The starting design was a 64-residue minibinder set against the bacterial protein ApaG. Its first strand paired, backbone to backbone, with a strand of the target, while its second strand and second helix reached the surface on either side. Everything said here about structure and binding comes from computed predictions, and none of it was measured.

Target sequence: MDHLDPNRLIKIDVVTRFLPEQSDQESHRFVFAYDITISNQLNQPVQLLSRRWVVTDGNEHVQEIEGEGVVGEQPVIQPNESYQYTSGTVLATRVGSMYGHYTMETASGERFDAPIPAFTLAQPNALH

Starting binder sequence: GYIKIEFYAYEENENGEEEIKTFSFKAPKSLSEEEIIAILKKKYGSSQNYKILLSMLKDYLKRQ

This is the structural model for those sequences.
């Protein structure tokens, strides 16, 4: 039987928001939040070990963030369950993008990267 | 359940250099808003980014 990469059964959904109250165009400060839902469609538990993000702003400045876990934990996500947290960042530009991955391990000991597809952070009027 | 919020921002370290910092916050959803804010203030009240963290928390609570 062909082996399927386990990352194909980790679904990552991201919903972004612009936070105008803490943003200031004159200070070049644009604050965004994003709600992340990680769904385990494998038939075994999976543990989130670490994450890596690549953030690119509208001036093409690139920043990289990595670390163990998320929100101070390395959650074990059971089959057919989801893990949700909210994250955020500050950009110097009204538009930017993020992508990355979570490094995960199955209960059987297989390590893999679950890719986070690129998503846009944008002030509502910046793309018009 | 728990409120789970993370934030990435640069802060100036003791040597005057910018350093990317991860802010992580958890609190039981069963607590009152005042109690949850008090926990945030205890952990990050002296941070250069406290106002942003508080705004993120209030945004989260409004959407519940």
């Amino acid at each position: 039987m062909d082996h399927l990469d386990p990352n194909r059964l980790i679904k990552i959904d991201v919903v972004t928001r612009f936070l105008p109250e803490q943003s200031d165009q004159e200070s070049h400060r644009f604050v965004f939040a994003y709600d992340i839902t990680i769904s385990n469609q494998l038939n075994q538990p999976v543990q989130l070990l670490s994450r890596r993000w690549v953030v690119t702003d509208g001036n093409e400045h690139v920043q990289e963030i990595e670390g163990e876990g998320v929100v101070g934990e390395q959650p074990v996500i059971q089959p057919n369950e989801s893990y949700q947290y909210t994250s955020g960042t500050v950009l110097a530009t009204r538009v930017g993008s993020m992508y990355g991955h979570y490094t995960m391990e199955t209960a059987s000991g297989e390590r893999f990267d679950a890719p986070i597809p690129a998503f846009t952070l944008a002030q509502p009027n910046a793309l018009h | 359940g728990y409120i789970k919020i993370e934030f990435y921002a640069y802060e100036e370290n003791e040597n005057g250099e910018e350093e990317i910092k991860t802010f992580s916050f958890k609190a039981p959803k069963s607590l009152s808003e005042e109690e949850i804010i008090a926990i945030l203030k205890k952990k990050y009240g002296s941070s250069q980014n406290y106002k942003i963290l508080l705004s993120m928390l209030k945004d989260y609570l409004k959407r519940q």

In the binder's first strand, K4, E6 and Y8 made backbone hydrogen bonds along the target's T86 to T89. Salt bridges joined binder E6 to target R51, binder K26 to target E73, and binder D59 to target R17. Each variant was made from the best design so far and compared with it, and all mutations were in the binder.

The variant F7N/K26N was predicted to bind far more weakly. In the first strand, F7 had covered the target's G88, T89 and V90, whereas asparagine reached only G88. In the second strand, N26 hydrogen-bonded to the backbone of target V71 but gave up the lysine's salt bridge with E73. Either the lost aromatic surface or the lost charge pair could have been responsible.

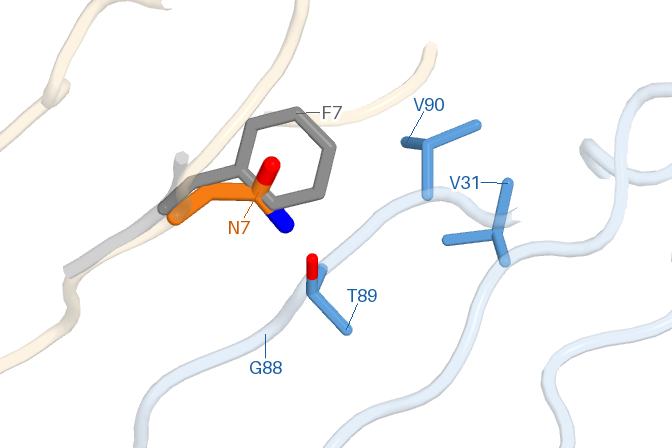
F7N beside target V31, G88, T89 and V90, with the old side chain in gray, the new one in orange and the target's residues in blue. These views use one predicted model apiece and draw its polar contacts as dashes; the description keeps to bonds found in a majority of the models.

With K4Q/Y8K, computed binding went down sharply. K4 had lain against the target's V71, Y83 and Y85, and Y8 had rested against W53 and I65 while hydrogen-bonding to R51 and W53. The variant could not be placed reliably on the target, so its contacts were unknown. A lysine in place of the ring may have been repelled by target R51, although Q4 could also have contributed.

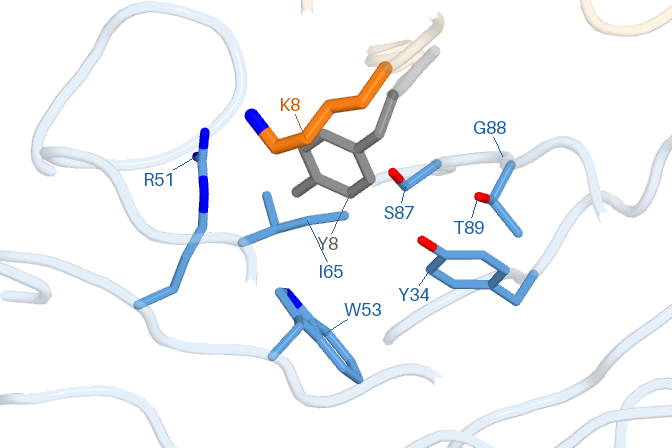
Y8K with target R51, W53 and I65.

D59A, on its own, also sent computed binding far down. From the second helix, the aspartate had formed a salt bridge with target R17 and touched L19. Alanine, short and uncharged, kept no lasting contact with the target, which suggested that this charge pair was an important anchor for the helix.

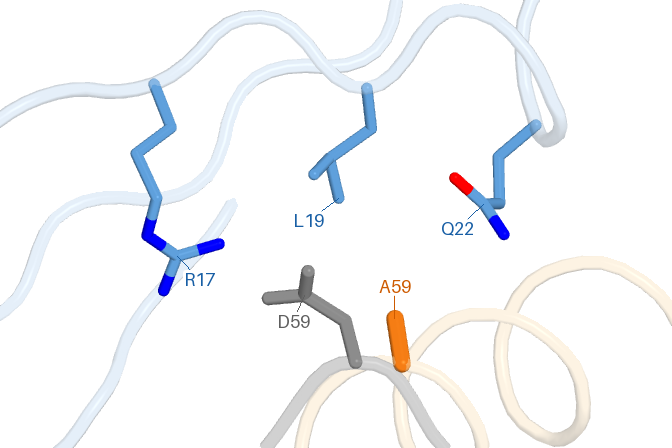
D59A near target R17, L19 and Q22.

The I20L variant was predicted to bind more tightly. Both side chains lay against target I65 from the binder's second strand, and the only other difference was a lost hydrogen bond between the backbone of binder E6 and target S87. The contacts did not explain the gain, though leucine, which branches farther from the backbone, may have fitted I65 more comfortably. This became the best design so far.

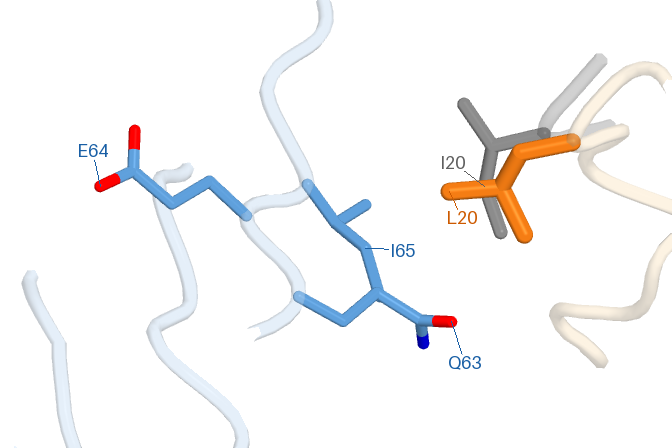
I20L alongside target Q63, E64 and I65.

Computed binding fell steeply with I5T/Y60H. Binder I5, in the first strand, had only grazed target V71 and T86, and threonine sat more closely against T86. In the second helix, histidine brushed T86 as lightly as tyrosine had. Such small differences hardly accounted for the drop. Perhaps the smaller, more polar side chains weakened the binder's own core.

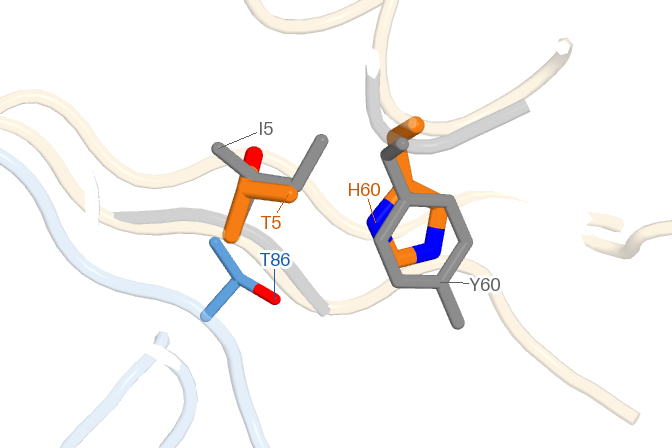
I5T and Y60H around target T86.

Y10F/M56F left computed binding essentially unchanged. At position 10, in the first strand, phenylalanine met target Q63 as tyrosine had. In the second helix, F56 kept the methionine's contacts with target L19 and G88 and extended to A33 and T86, but binder I52 parted from target Q22 and binder D59 from target L19. Gains and losses may have cancelled, and neither mutation was kept.

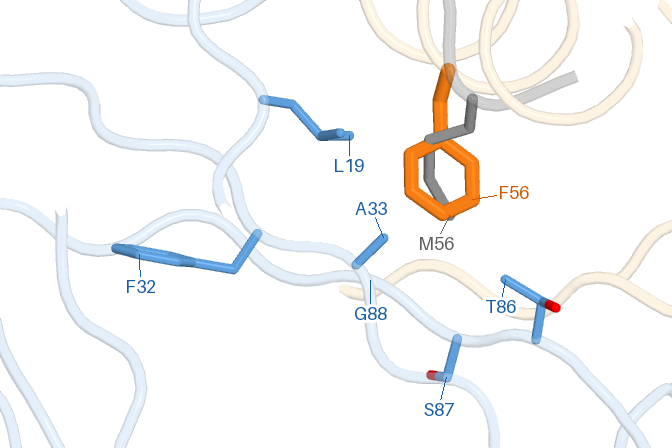
M56F among target L19, A33, T86 and G88.

The pair T22S/Y60M was predicted to bind more weakly. Serine, like the threonine before it in the second strand, only skimmed target R51. Methionine made fuller contact with target T86 than Y60 had, while binder D59 lost touch with target L19. As with I5T/Y60H, a weaker prediction accompanied the removal of Y60, hinting at a structural role for the tyrosine, but neither variant isolated it.

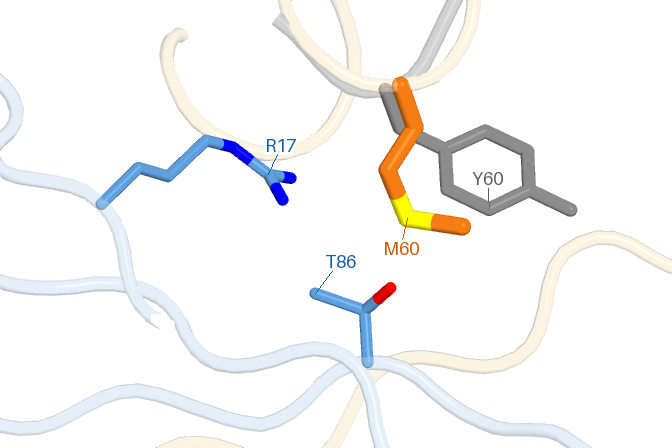
Y60M with target R17 and T86.

K4W brought computed binding down by a wide margin. The lysine had stretched along the target's V71, Y83 and Y85, and its backbone had paired with T86. With tryptophan, no dependable bound arrangement emerged. The broad, rigid indole was probably too bulky for a site that had accommodated a slender chain.

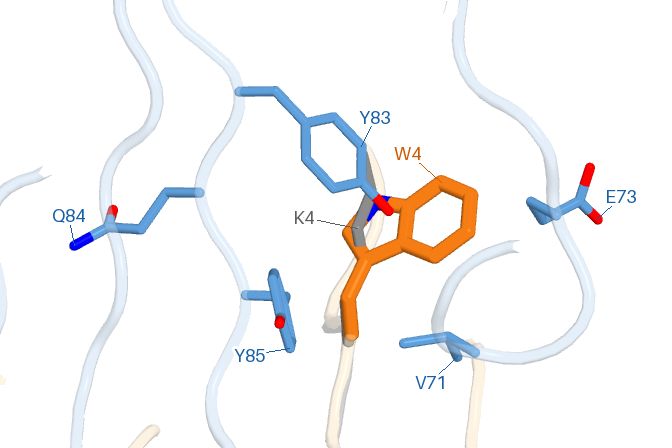
K4W next to target V71, Y83 and Y85.

A much weaker interaction was predicted for Y8W/A9L. Tryptophan kept the backbone pairing with target G88 and touched R51 and I65, but it lost both the hydrogen bond and the close contact that tyrosine had made with W53. Next along the strand, leucine came no more than faintly into contact with target V90, just like alanine. The larger ring may have fitted poorly, or L9 may have crowded the binder's interior.

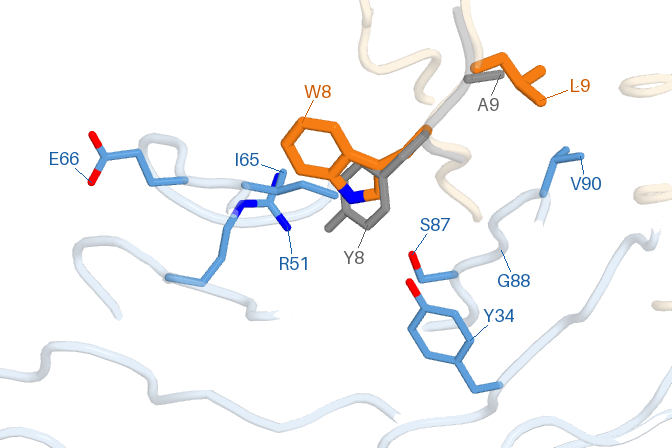
Y8W and A9L with target R51, I65, G88 and V90.

With K4L/Y8F, computed binding went up. Leucine preserved the lysine's contacts with target V71, Y83 and Y85 and the backbone pairing with T86. Phenylalanine gave up the hydrogen bond to target W53 but nestled against R51, W53 and I65, and its backbone bonded to T89 as well as G88. Binder F7 also reached target V31. Both sites plausibly favored nonpolar side chains of moderate size, although the credit could not be divided. These mutations joined I20L in the best design so far.

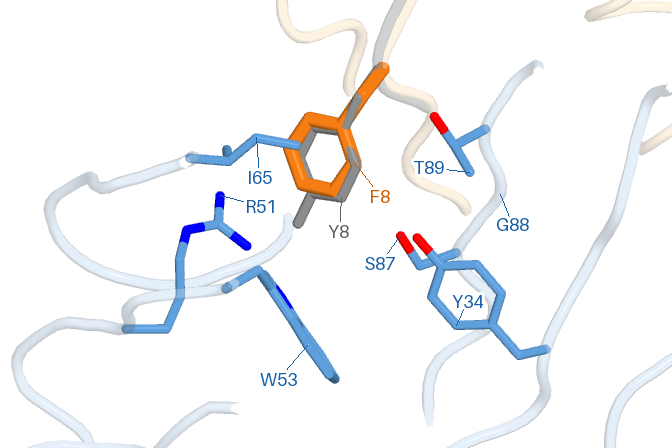
Y8F among target R51, W53, I65 and T89.

D59Q lowered computed binding. Glutamine replaced the salt bridge to target R17 with a neutral hydrogen bond and no longer touched L19. A new salt bridge between binder R63 and target D35 did not make up the difference. Read alongside the larger drop for alanine, this suggested that a polar group recovered only part of what a negative charge offered the arginine.

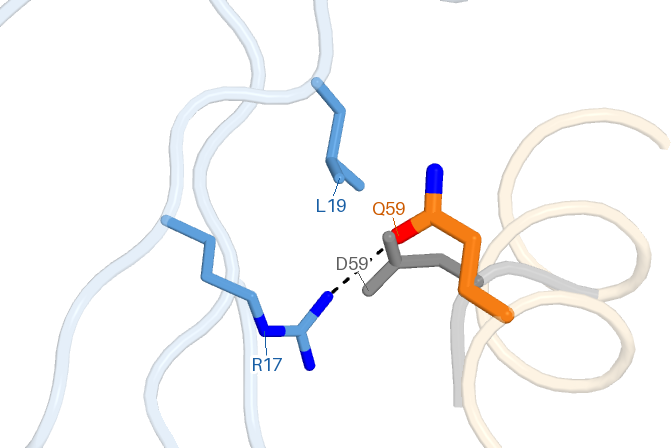
D59Q facing target R17 and L19.

The I5L variant was predicted to bind about as tightly as the best design so far. Leucine settled against target T86, which isoleucine had merely grazed along with V71. Exchanging one hydrophobic isomer for the other seemed to be tolerated, but the closer contact brought no evident benefit and I5L was not adopted.

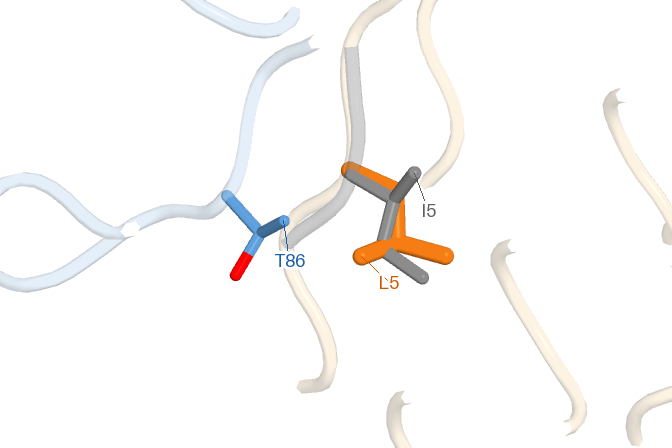
I5L beside target T86.

For F25R, computed binding went down a long way. The second-strand phenylalanine had made only glancing contact with target V71, and arginine had no persistent partner on the target. So little changed at the interface that the cause more likely lay within the binder, where a charged side chain may have displaced a ring that supported the fold.

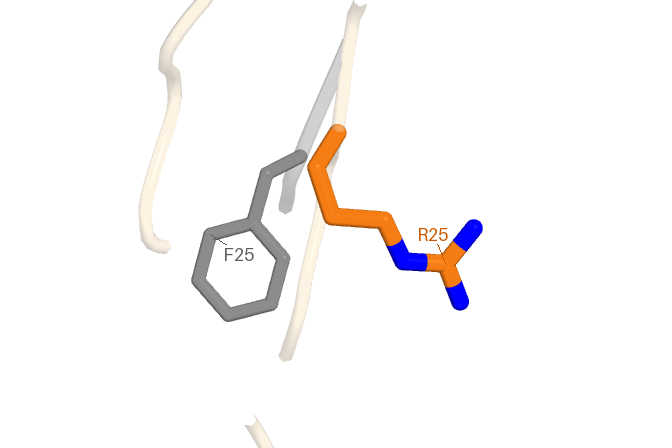
F25R, with no target residue near enough to be drawn.

Weaker binding was predicted for F8N/D59Q. Asparagine retained contact with target I65 and added hydrogen bonds to S87 and the backbone of G88, but it left R51 and W53. Q59 again traded the salt bridge with target R17 for a hydrogen bond. Because D59Q alone had caused a comparable decline, F8N could not be blamed, and its new polar bonds may have offset the missing ring.

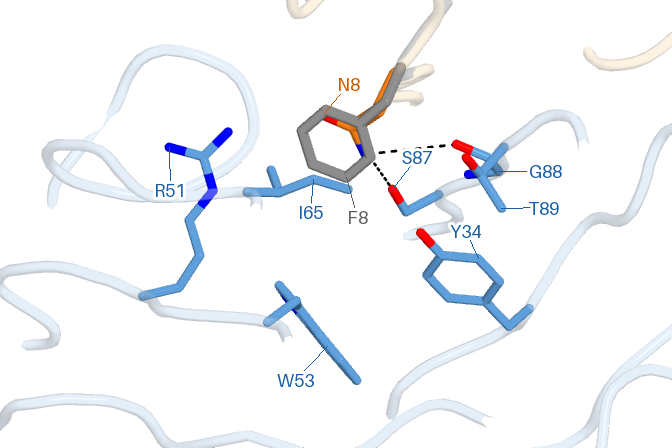
F8N with target R51, W53, I65, S87 and G88.

E12K/D59Q likewise took computed binding down. Position 12, in the first strand, had no stable contact with the target as either glutamate or lysine. Q59 behaved as before, hydrogen-bonding to target R17 and leaving L19, so the missing salt bridge was the simplest explanation.

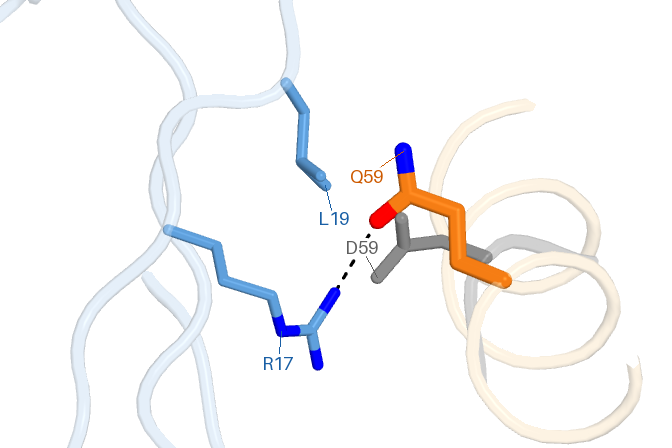
D59Q opposite target R17 and L19.

Computed binding held roughly level with I5L/E18M. L5 once more leaned on target T86, and position 18, in the second strand, stayed clear of the target with either side chain. Binder L20 picked up a contact with target Q63, to no apparent effect, and the variant was set aside.

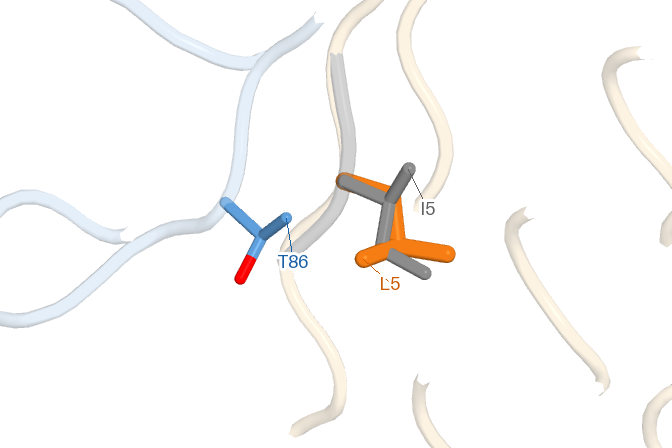
I5L close to target T86.

The combination I5L/D59Q was predicted to bind far more weakly. L5 touched target T86 and Q59 hydrogen-bonded to R17, as each had separately. Here, however, the backbone of binder F8 lost its bond to target T89, and binder R63 no longer lay against target R17. The fall exceeded what the single mutations had suggested, perhaps because a small shift in the strand mattered more once the helix had lost its anchor.

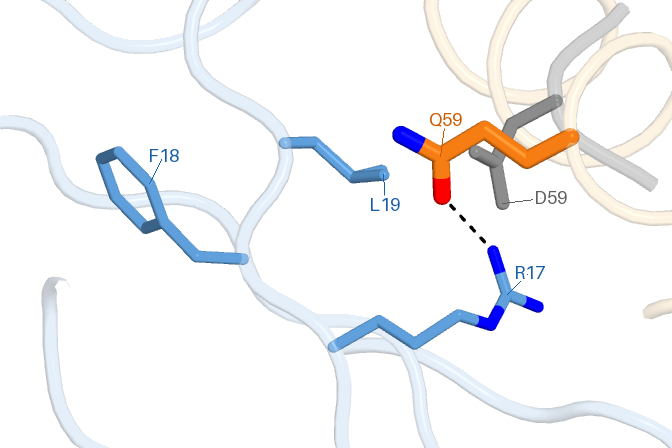
D59Q with target R17, F18 and L19.

With E6M, computed binding went down. Methionine kept the first strand's backbone pairing with target T86 and G88 and its contact with S87, and it spread across V70, V71 and Y85. It could not reproduce the glutamate's salt bridge with target R51, however, and binder F8 also lost contact with that arginine. The charge pair was apparently worth more than the added nonpolar surface.

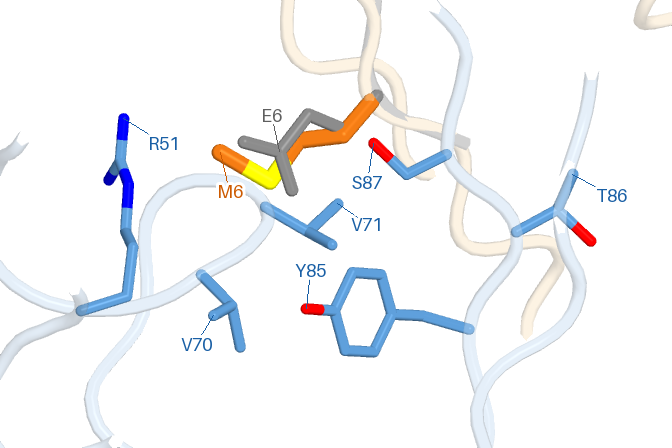
E6M among target R51, V70, V71, Y85 and S87.

The best design overall carried K4L, Y8F and I20L. It was predicted to bind far more tightly than the starting design, and its interface was modelled with confidence.

Final binder sequence: GYILIEFFAYEENENGEEELKTFSFKAPKSLSEEEIIAILKKKYGSSQNYKILLSMLKDYLKRQ

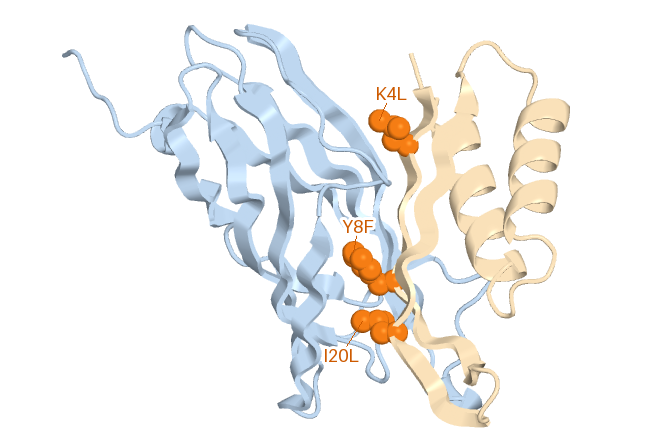
The final complex, with the target in pale blue, the binder in pale orange and the side chains of K4L, Y8F and I20L as orange spheres.

The predictions favored a binder that paired a strand with the target's T86 to T89 and lined it with well-fitted nonpolar side chains. The best design had leucine at position 4 against target V71, Y83 and Y85, and phenylalanine at position 8 against target R51, W53 and I65, though the two were only tested together. Leucine was preferred to isoleucine at position 20, beside target I65. Binder F7 over target V90 and binder K26 opposite target E73 appeared worth keeping, since replacing them together was costly.

The clearest preference was for acidic side chains facing the target's arginines, with binder E6 at R51 and binder D59 at R17. Every neutral replacement tried there lowered computed binding, even when it added contacts. The predictions also argued against tryptophan at position 4 and arginine at position 25 and, less certainly because other mutations came with them, against lysine or tryptophan at position 8 and the removal of Y60. Extra contact alone earned little, and what the models rewarded was a close fit that left the backbone pairing and salt bridges intact.